Target, a bacterial YCII-related domain-containing protein: MVHFMLEITYTVPLEQIEPIVAEHRAFLQTGYDQGLLLMAGPQNPRIGGIVIARAASLAAIQAFFANDPYQSANVAEYRFVEFNPVKHQPWLEEWVTGNVE

Starting binder, a nanobody (VHH): QVQLQESGGGLVQPGSSLRLSCAASGFDFDNTLLHWVRQAPGKGPEWVSSIGSRTGRTNYATSVKGRFSISRDNPSKTLYLQMNSLRPEDSAVYYCAASPPQVSITIEELLKYRGQGTQVTVSS

Folding the sequences together gives this model.
């Protein structure tokens, strides 16, 4: 299992993002339901969002996010930062060491 | 200090083309999200187009998509808007705007980081 921090950066004004937010959040819910996502939220100031995720590979998480409404609308850029969560709270052990099967 | 200077506007006939330029200085142009916003008399400001710094990704308002093309030249610190197939409804003052990395990217905030504008008038 590979862990990622996703940096989503908006490339249009927020007024163009707002009509799509509900669809984007519904899309993210499917990721939570599949066990791929831990948490997500807008950056402050609101220039984009951050998502903490896991997947079998970079290709797998990229394939998942290819279905993001923000990708279809071409309103954001995505940066996938792989990291190894070697230090974490004990109650995240299942997330860190677990599988998405 | 952020400085932006638009140029290239004018009076043209419908169907004509114009190329707007925006000379920039006083900020990290290469790593800044850039935009064109326009405002017609009696109307609120309208977002036209944006271009990213990291990937160069472009986006356009539905009203101009397929007719307008945004580009940037980082060495010359210049933003461009190629406007083709101009229509009377494209008549407006056109502003370039910068989106600093520590400020939310709303149209209201973009108007704080814009130039003086260049007038485009499309009429018979």
């Amino acid at each position: 299992m590979v862990h990622f921090m996703l940096e989503i950066t908006y490339t249009v004004p927020l007024e163009q993002i707002e009509p799509i937010v509900a669809e984007h959040r519904a899309f993210l819910q499917t990721g939570y339901d599949q066990g791929l996502l831990l948490m997500a939220g807008p950056q402050n100031p609101r220039i984009g969002g951050i998502v903490i995720a896991r997947a079998a590979s970079l290709a797998a998480i990229q394939a998942f996010f290819a279905n993001d409404p923000y990708q279809s609308a071409n309103v954001a850029e995505y940066r996938f930062v792989e990291f190894n969560p070697v230090k974490h709270q004990p109650w995240l052990e299942e997330w860190v060491t677990g599988n998405v099967e | 200090q952020v400085q932006l200077q638009e140029s290239g506007g004018g009076l043209v006939q419908p169907g004509s083309s114009l190329r707007l330029s925006c000379a920039a200085s006083g900020f990290d142009f290469d790593n800044t999200l850039l935009h064109w916003v326009r405002q017609a008399p009696g109307k609120g400001p309208e977002w036209v187009s944006s271009i990213g710094s990291r990937t160069g990704r472009t986006n356009y308002a539905t009203s101009v998509k397929g007719r307008f093309s945004i580009s940037r030249d980082n060495p010359s610190k210049t933003l461009y808007l190629q406007m083709n197939s101009l229509r009377p409804e494209d008549s407006a003052v056109y502003y370039c705007a910068a989106s600093p990395p520590q400020v939310s990217i709303t149209i209201e905030e973009l108007l704080k980081y814009r130039g003086q504008g260049t007038q485009v008038t499309v009429s018979s």

The site ran along the target from Tyr10 to Gln16, and also took in the loop around Arg46 and the stretch from Ala73 to the strand residue Glu77. The nanobody's CDR1, CDR3 and framework Trp47 covered the first segment, CDR3 also reached Arg46, and CDR2 lay against Asn74 and Glu77. Numbering is sequential along each chain and follows no antibody scheme.

All structures and binding effects here were computed, not measured. Each step made one mutation in the baseline, meaning the best nanobody up to that point.

## Step 1: isoleucine 107 to histidine

Ile107 in CDR3 packed against the target's Pro13 and Glu15, and its backbone hydrogen-bonded to Glu15. Histidine was predicted to be a roughly neutral change, so the baseline stayed as it was. His107 kept those contacts and added a hydrogen bond to the target's Gln16. That bond may have been worth little because both partners could already bond to water.

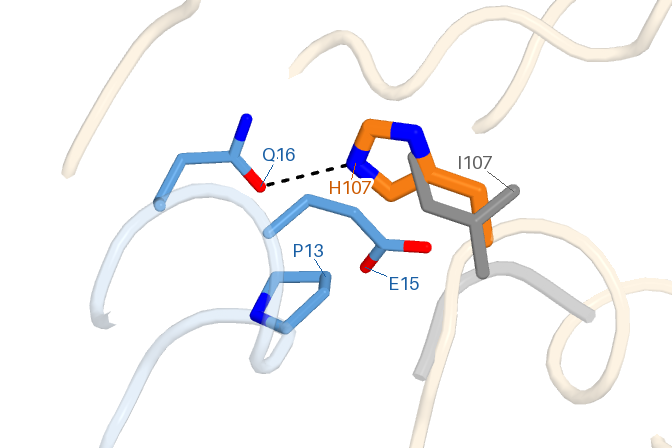
Isoleucine 107 to histidine, with the old side chain in gray, the new one in orange, and the target's Pro13, Glu15 and Gln16 in blue. Each close-up shows one of several predicted models, with close polar atoms joined by dashes; the text counts only contacts that most of the models share.

## Step 2: serine 50 to glycine

Ser50 in CDR2 only grazed the target's Thr11, Val12 and Pro13. The glycine variant was dropped, with weaker predicted binding. It gave no reliable model of the complex, so any explanation is a guess, but removing the side chain may have left a gap or loosened the base of CDR2.

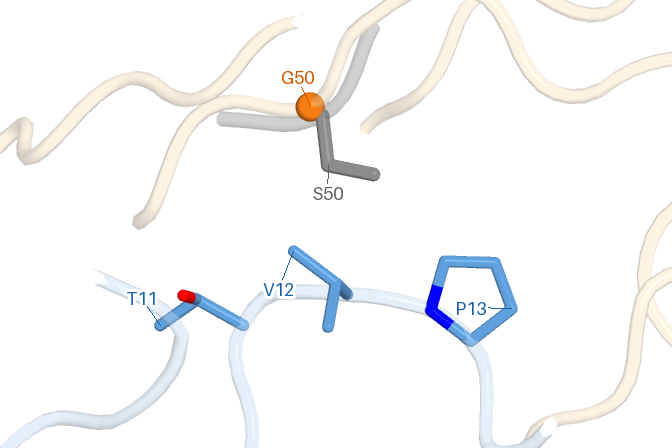
Serine 50 to glycine, beside the target's Thr11, Val12 and Pro13.

## Step 3: leucine 33 to isoleucine

Leu33 in CDR1 rested against the target's Thr11. With isoleucine, predicted affinity rose, and this variant became the baseline.

Ile33 still sat on Thr11, and the differences appeared in CDR2. Ser50 gained a hydrogen bond to the target's Thr11 backbone, while the backbones of Ser53 and Arg54 gained bonds to the target's Glu77. In exchange, Arg54 lost its salt bridge to Glu77, and Arg57 lost its packing there and its bond to the target's Ala76 backbone. Isoleucine branches closer to the main chain than leucine does, and that shape may have let the neighbouring loop settle around Glu77.

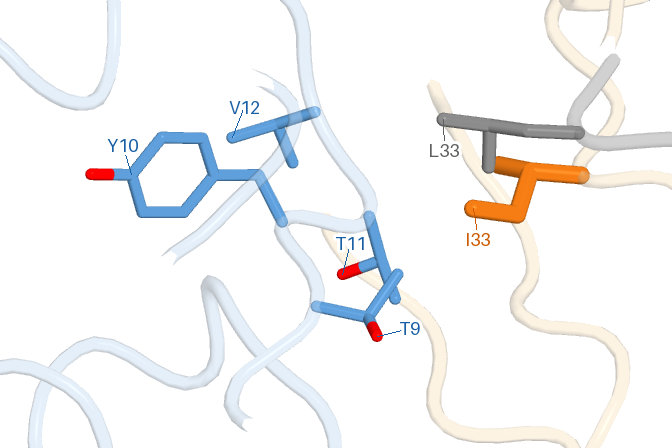
Leucine 33 to isoleucine, with the target's Thr9, Tyr10, Thr11 and Val12.

## Step 4: leucine 110 to alanine

In the new baseline, Leu110 of CDR3 made only glancing contact with the target's Pro13. The alanine variant was predicted to be a far worse binder and was set aside. No dependable bound structure emerged. So slight a contact hardly explains the loss, and the leucine may instead have been supporting the fold of CDR3.

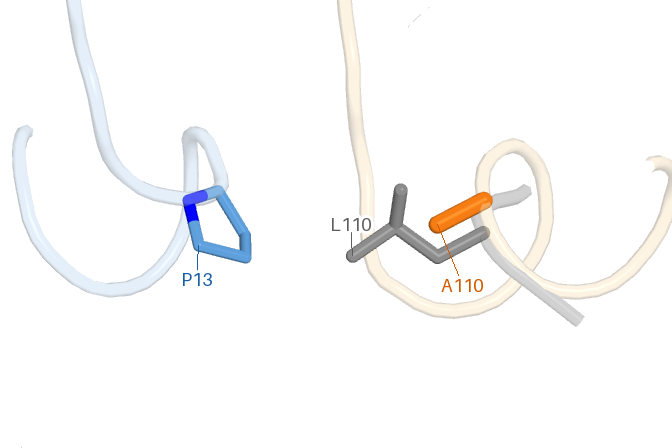
Leucine 110 to alanine, near the target's Pro13.

## Step 5: glycine 52 to arginine

Gly52 in CDR2 lay just within reach of the target's Thr11 and Glu77. The arginine variant was discarded, as its computed binding was far weaker. It could not be placed on the target with confidence. A positive charge near Glu77 looks attractive on paper, but there was probably no room for the side chain carrying it.

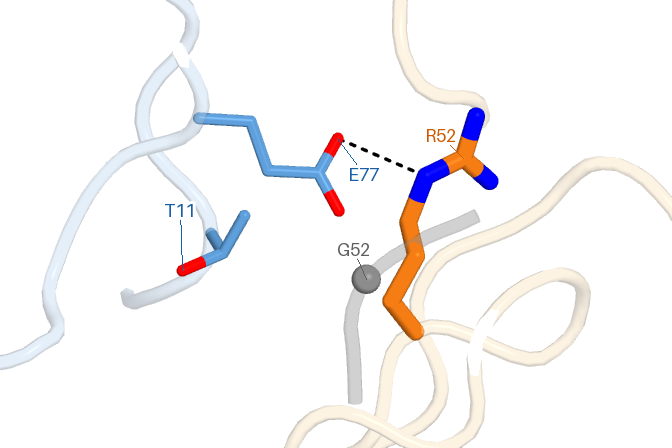
Glycine 52 to arginine, with the target's Thr11 and Glu77.

## Step 6: threonine 106 to aspartate

Thr106 in CDR3 leaned on the target's Glu15. With aspartate, modelled affinity fell below the baseline, so threonine stayed. Asp106 put a negative charge close to Glu15, and repulsion was the likely problem. The binder's Ile105 and Ile107 also came off the target's Pro13, and Arg57 lost its hydrogen bond to the target's Asn74.

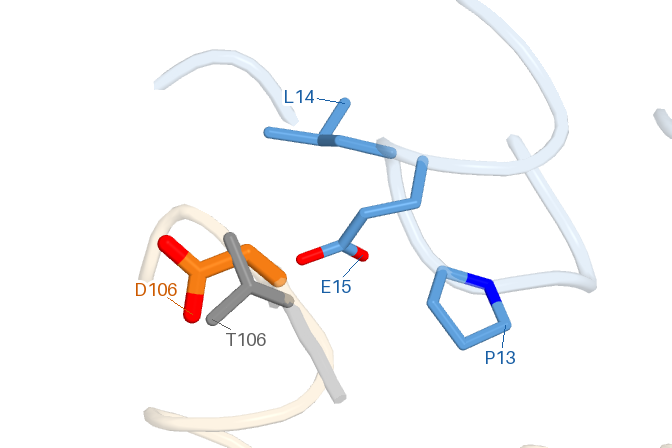
Threonine 106 to aspartate, alongside the target's Pro13, Leu14 and Glu15.

## Step 7: arginine 57 to threonine

Arg57 in CDR2 hydrogen-bonded to the target's Gln71 and Asn74 and also packed against Asn74. The threonine variant was predicted to be a far better binder, and the mutation joined Ile33 in the baseline.

Thr57 kept the packing on Asn74, gave up arginine's hydrogen bonds, and bonded to the target's Glu77 through its backbone. The binder also lost Thr55's packing on Glu77 and Thr58's backbone bond to Asn74. Plausibly, the compact threonine helped the loop turn its backbone toward Glu77, which was worth more than bonds from a long, flexible side chain that is costly to hold still.

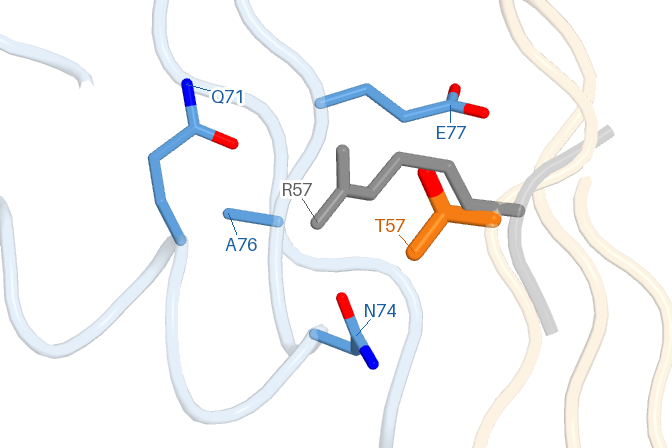
Arginine 57 to threonine, with the target's Gln71, Asn74, Ala76 and Glu77.

## Step 8: isoleucine 105 to phenylalanine

Ile105 in CDR3 sat against the target's Pro13 and shared a backbone-to-backbone hydrogen bond with the target's Leu14. The phenylalanine variant was dropped, with much weaker binding expected. Phe105 kept both interactions and reached the target's Val12, while Arg54 gained a salt bridge to the target's Glu7. These contacts don't explain the loss, though the ring may have fitted only with strain.

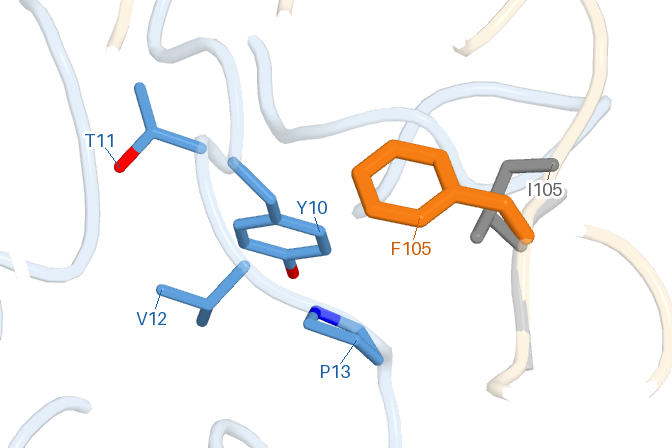
Isoleucine 105 to phenylalanine, beside the target's Tyr10, Thr11, Val12 and Pro13.

## Step 9: serine 50 to leucine

By now the binder's Ser50 hydrogen-bonded to the backbone of the target's Thr11 and packed against Val12. With leucine, predicted affinity fell sharply, and serine was retained. There was no trustworthy model of the complex. Leucine has no hydroxyl to offer, and its bulk probably crowded the target's loop.

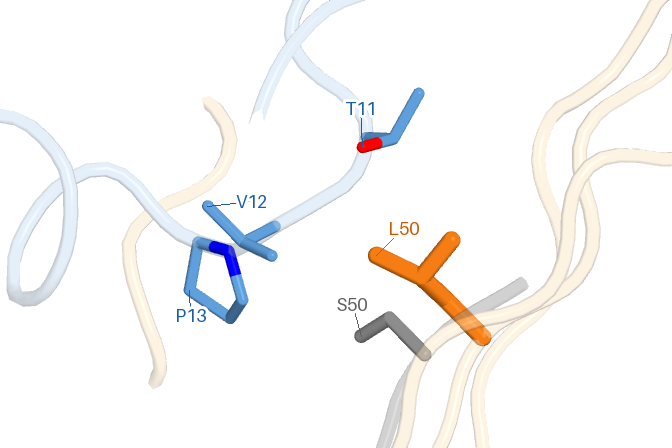
Serine 50 to leucine, facing the target's Thr11, Val12 and Pro13.

## Step 10: histidine 35 to proline

His35 in CDR1 lightly brushed the target's Thr11 and Pro13. Proline gave a far worse binder in the prediction and was not kept. Pro35 had no consistent contact with the target. Packing shifted elsewhere, with gains at the binder's Thr55 and Leu110, while Ser104 stopped packing on the target's Arg46 and Thr106 moved from the target's Glu15 to Leu14. Proline lacks a backbone NH and may have distorted the strand beneath the binding loops.

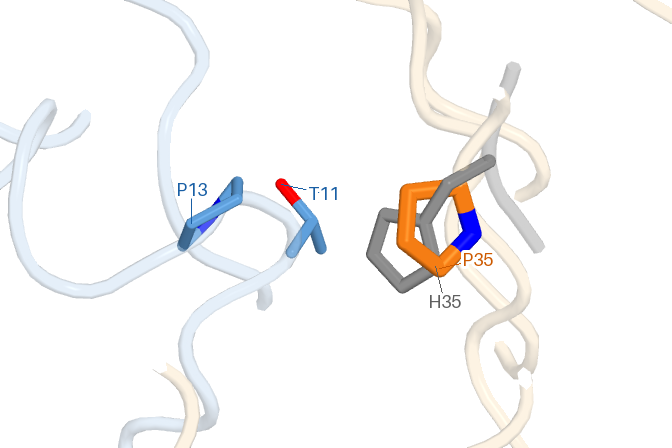
Histidine 35 to proline, near the target's Thr11 and Pro13.

## Step 11: glycine 52 to leucine

The binder's Gly52 still made only marginal contact with the target's Thr11 and Glu77. The leucine variant was rejected, with far weaker modelled binding. No convincing bound arrangement was found. Since an uncharged side chain fared like arginine, size looked a likelier cause than charge.

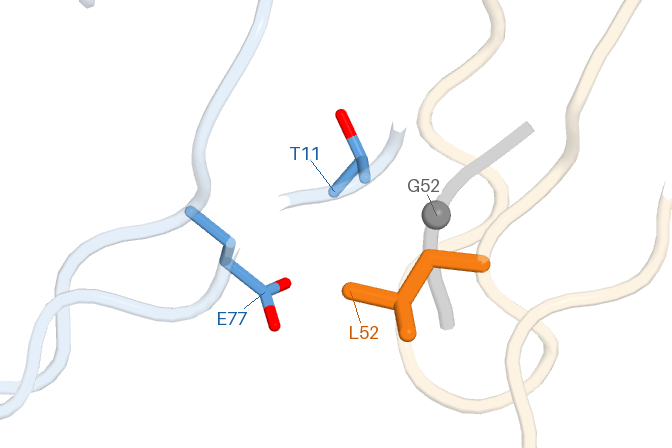
Glycine 52 to leucine, with the target's Thr11 and Glu77.

## Step 12: glycine 52 to arginine

Arginine again replaced the binder's Gly52 at the edge of the target's Thr11 and Glu77, this time with Thr57 in CDR2. Computed affinity fell far below the baseline, and glycine stayed. The complex again could not be modelled reliably, suggesting that shortening residue 57 had opened no useful space.

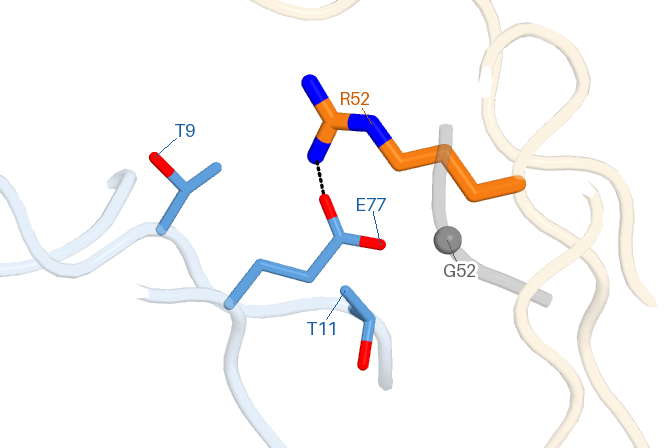
Glycine 52 to arginine, beside the target's Thr9, Thr11 and Glu77.

## Step 13: valine 103 to methionine

Val103 in CDR3 skimmed the target's Pro45 and Ile47. The methionine variant was predicted to be a much poorer binder and was left behind. Met103 touched the same residues just as lightly, while the binder's His35 and Leu110 gained packing on the target's Val12 and Pro13, respectively. Nothing there accounts for the drop, but the stiffer, beta-branched valine may have helped hold CDR3 in shape.

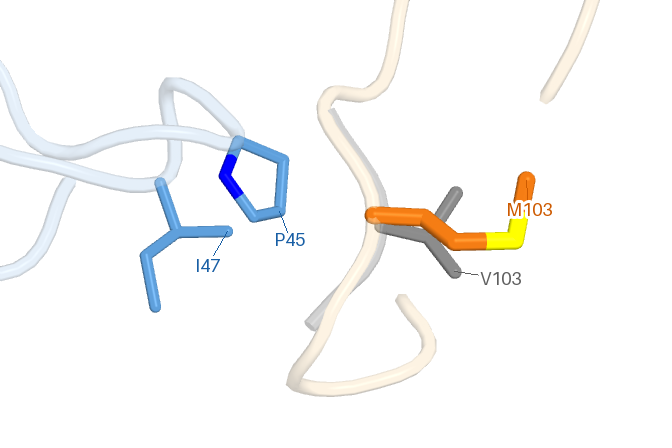
Valine 103 to methionine, near the target's Pro45 and Ile47.

## Step 14: threonine 106 to serine

The binder's Thr106 was still packed against the target's Glu15. The serine variant was dropped because its predicted binding was far weaker. Ser106 scarcely reached the target's Pro13 and Glu15, although the binder's Leu110 gained packing on Pro13. Serine keeps threonine's hydroxyl, so the missing methyl group probably mattered, either for packing or for restraining the loop.

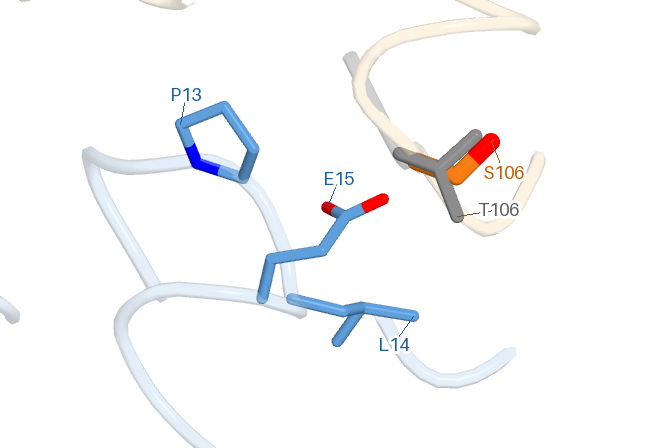
Threonine 106 to serine, with the target's Pro13, Leu14 and Glu15.

## Step 15: glycine 52 to threonine

Threonine was next to replace the binder's Gly52, which hardly touched the target's Thr11 and Glu77. Predicted affinity fell steeply, leaving the baseline unchanged.

Thr52 packed on both target residues and hydrogen-bonded to Glu77, and the binder's Thr58 and Leu110 gained contacts too. However, Ser50 lost its hold on the target's Thr11 and Val12, and Ser53 lost its backbone bond to Glu77. Even this modest side chain seemed to make its own contacts by displacing more valuable ones.

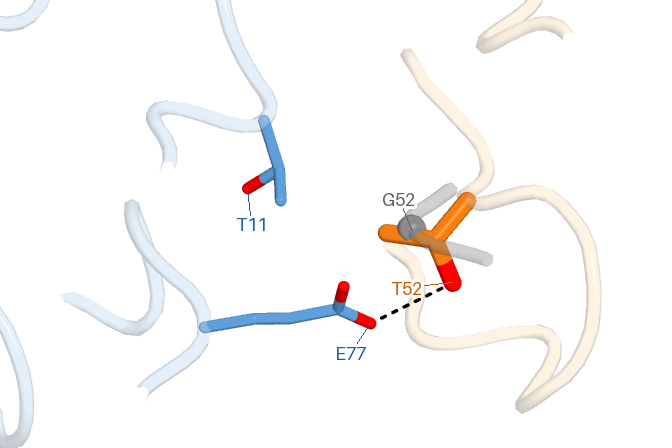
Glycine 52 to threonine, next to the target's Thr11 and Glu77.

## Step 16: isoleucine 105 to leucine

The binder's Ile105 met the target's Pro13 with its side chain and Leu14 with its backbone. Leucine made a far worse binder by computation and was not carried forward. The backbone bond survived, but the packing on Pro13 was lost. A new salt bridge from Arg54 to the target's Glu7 and packing of Ser104 on Leu14 apparently did not compensate. Together with the phenylalanine result, this suggested a need for isoleucine's particular shape.

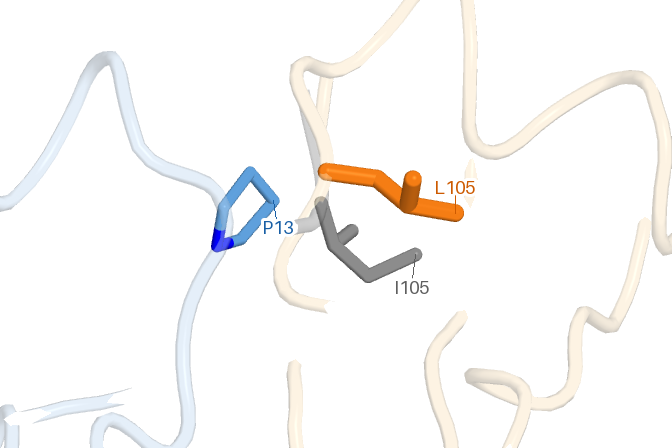
Isoleucine 105 to leucine, beside the target's Pro13.

## Step 17: serine 50 to tyrosine

The binder's Ser50 held its bond to the target's Thr11 backbone and its contact with Val12. The tyrosine variant was discarded, with far weaker binding predicted. Its position on the target was left uncertain. Tyrosine does have a hydroxyl, but at the far end of a ring that was probably too large for this spot.

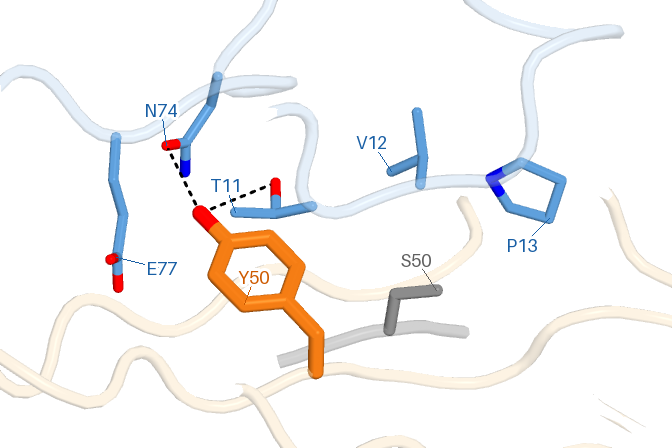
Serine 50 to tyrosine, with the target's Thr11, Val12, Pro13, Asn74 and Glu77.

## Step 18: isoleucine 33 to valine

Ile33 in CDR1 packed against the target's Thr11. With valine, modelled affinity fell a long way, so isoleucine remained. Val33 still contacted Thr11, and the binder's His35 and Leu110 gained packing, but Ser104 and Thr106 lost theirs on the target's Arg46 and Glu15. Beta-branching alone was apparently not enough, and isoleucine's extra carbon may have set how the nanobody sat on the site.

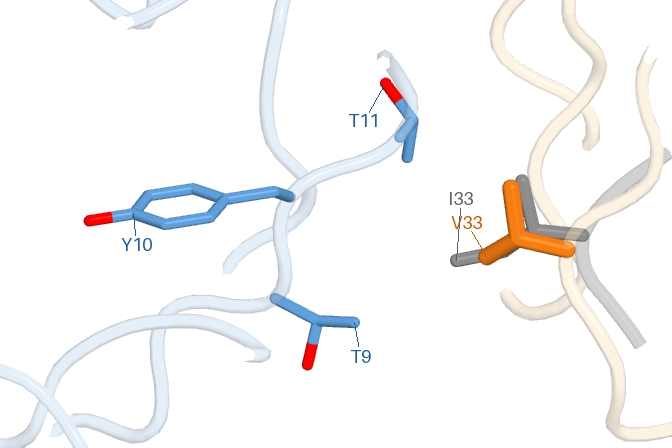
Isoleucine 33 to valine, near the target's Thr9, Tyr10 and Thr11.

## Step 19: threonine 55 to tyrosine

Thr55 in CDR2 hydrogen-bonded to the target's Glu77 through both its backbone and its side chain. The tyrosine variant was a keeper, predicted to bind better, and became the baseline.

Tyr55 kept the backbone bond, packed against Glu77 and hydrogen-bonded to the backbone of the target's Tyr78. Its side chain no longer bonded to Glu77, but the binder's Thr57 picked up such a bond, while Arg54 stopped packing there. The longer side chain probably helped by extending the interface along the target's strand while Glu77 stayed well bonded.

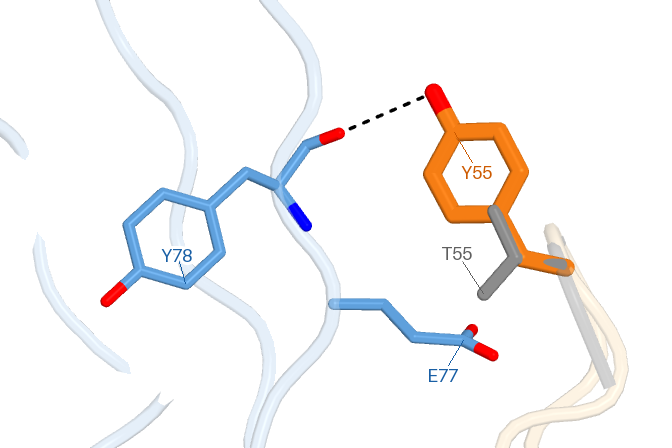
Threonine 55 to tyrosine, with the target's Glu77 and Tyr78.

## The best design and what this target wants

The best design overall: QVQLQESGGGLVQPGSSLRLSCAASGFDFDNTILHWVRQAPGKGPEWVSSIGSRYGTTNYATSVKGRFSISRDNPSKTLYLQMNSLRPEDSAVYYCAASPPQVSITIEELLKYRGQGTQVTVSS

It combined leucine 33 to isoleucine, arginine 57 to threonine and threonine 55 to tyrosine. It was predicted to bind far better than the start, and its interface was modelled with confidence.

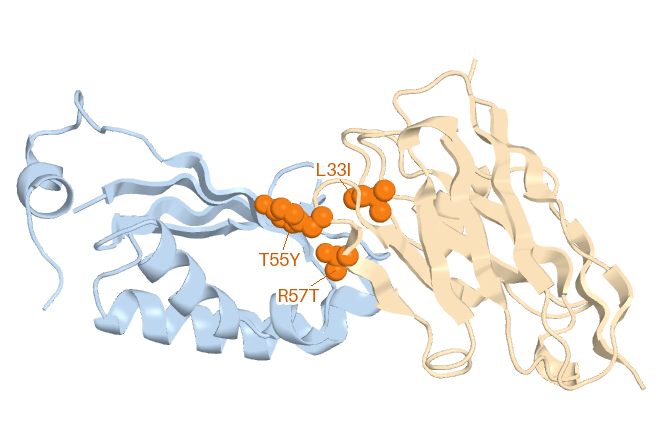
The whole final complex, with the target in pale blue, the binder in pale orange and the side chains that differ from the start as orange spheres.

The predictions favored a CDR2 that wrapped the target's Glu77 in backbone hydrogen bonds, running from Ser53 through Thr57. That loop did best with a compact threonine at 57, a tyrosine at 55 to reach the target's Tyr78, and no side chain at 52. Nearby, Asn59 bonded to the target's backbone at Ala73 and Asn74.

Against the target's Thr11 to Gln16, they favored closely matched shapes: isoleucine at 33 and 105, a small hydroxyl-bearing serine at 50 and threonine at 106, alongside the framework's Trp47. Position 107 accepted histidine as well as isoleucine, and Ser104 tied CDR3 to the target's Arg46.

They argued against added bulk at binder positions 50 and 52, a negative charge beside the target's Glu15, and proline at 35. They also favored keeping Val103 and Leu110, which hardly touched the target but may have supported the loop that did.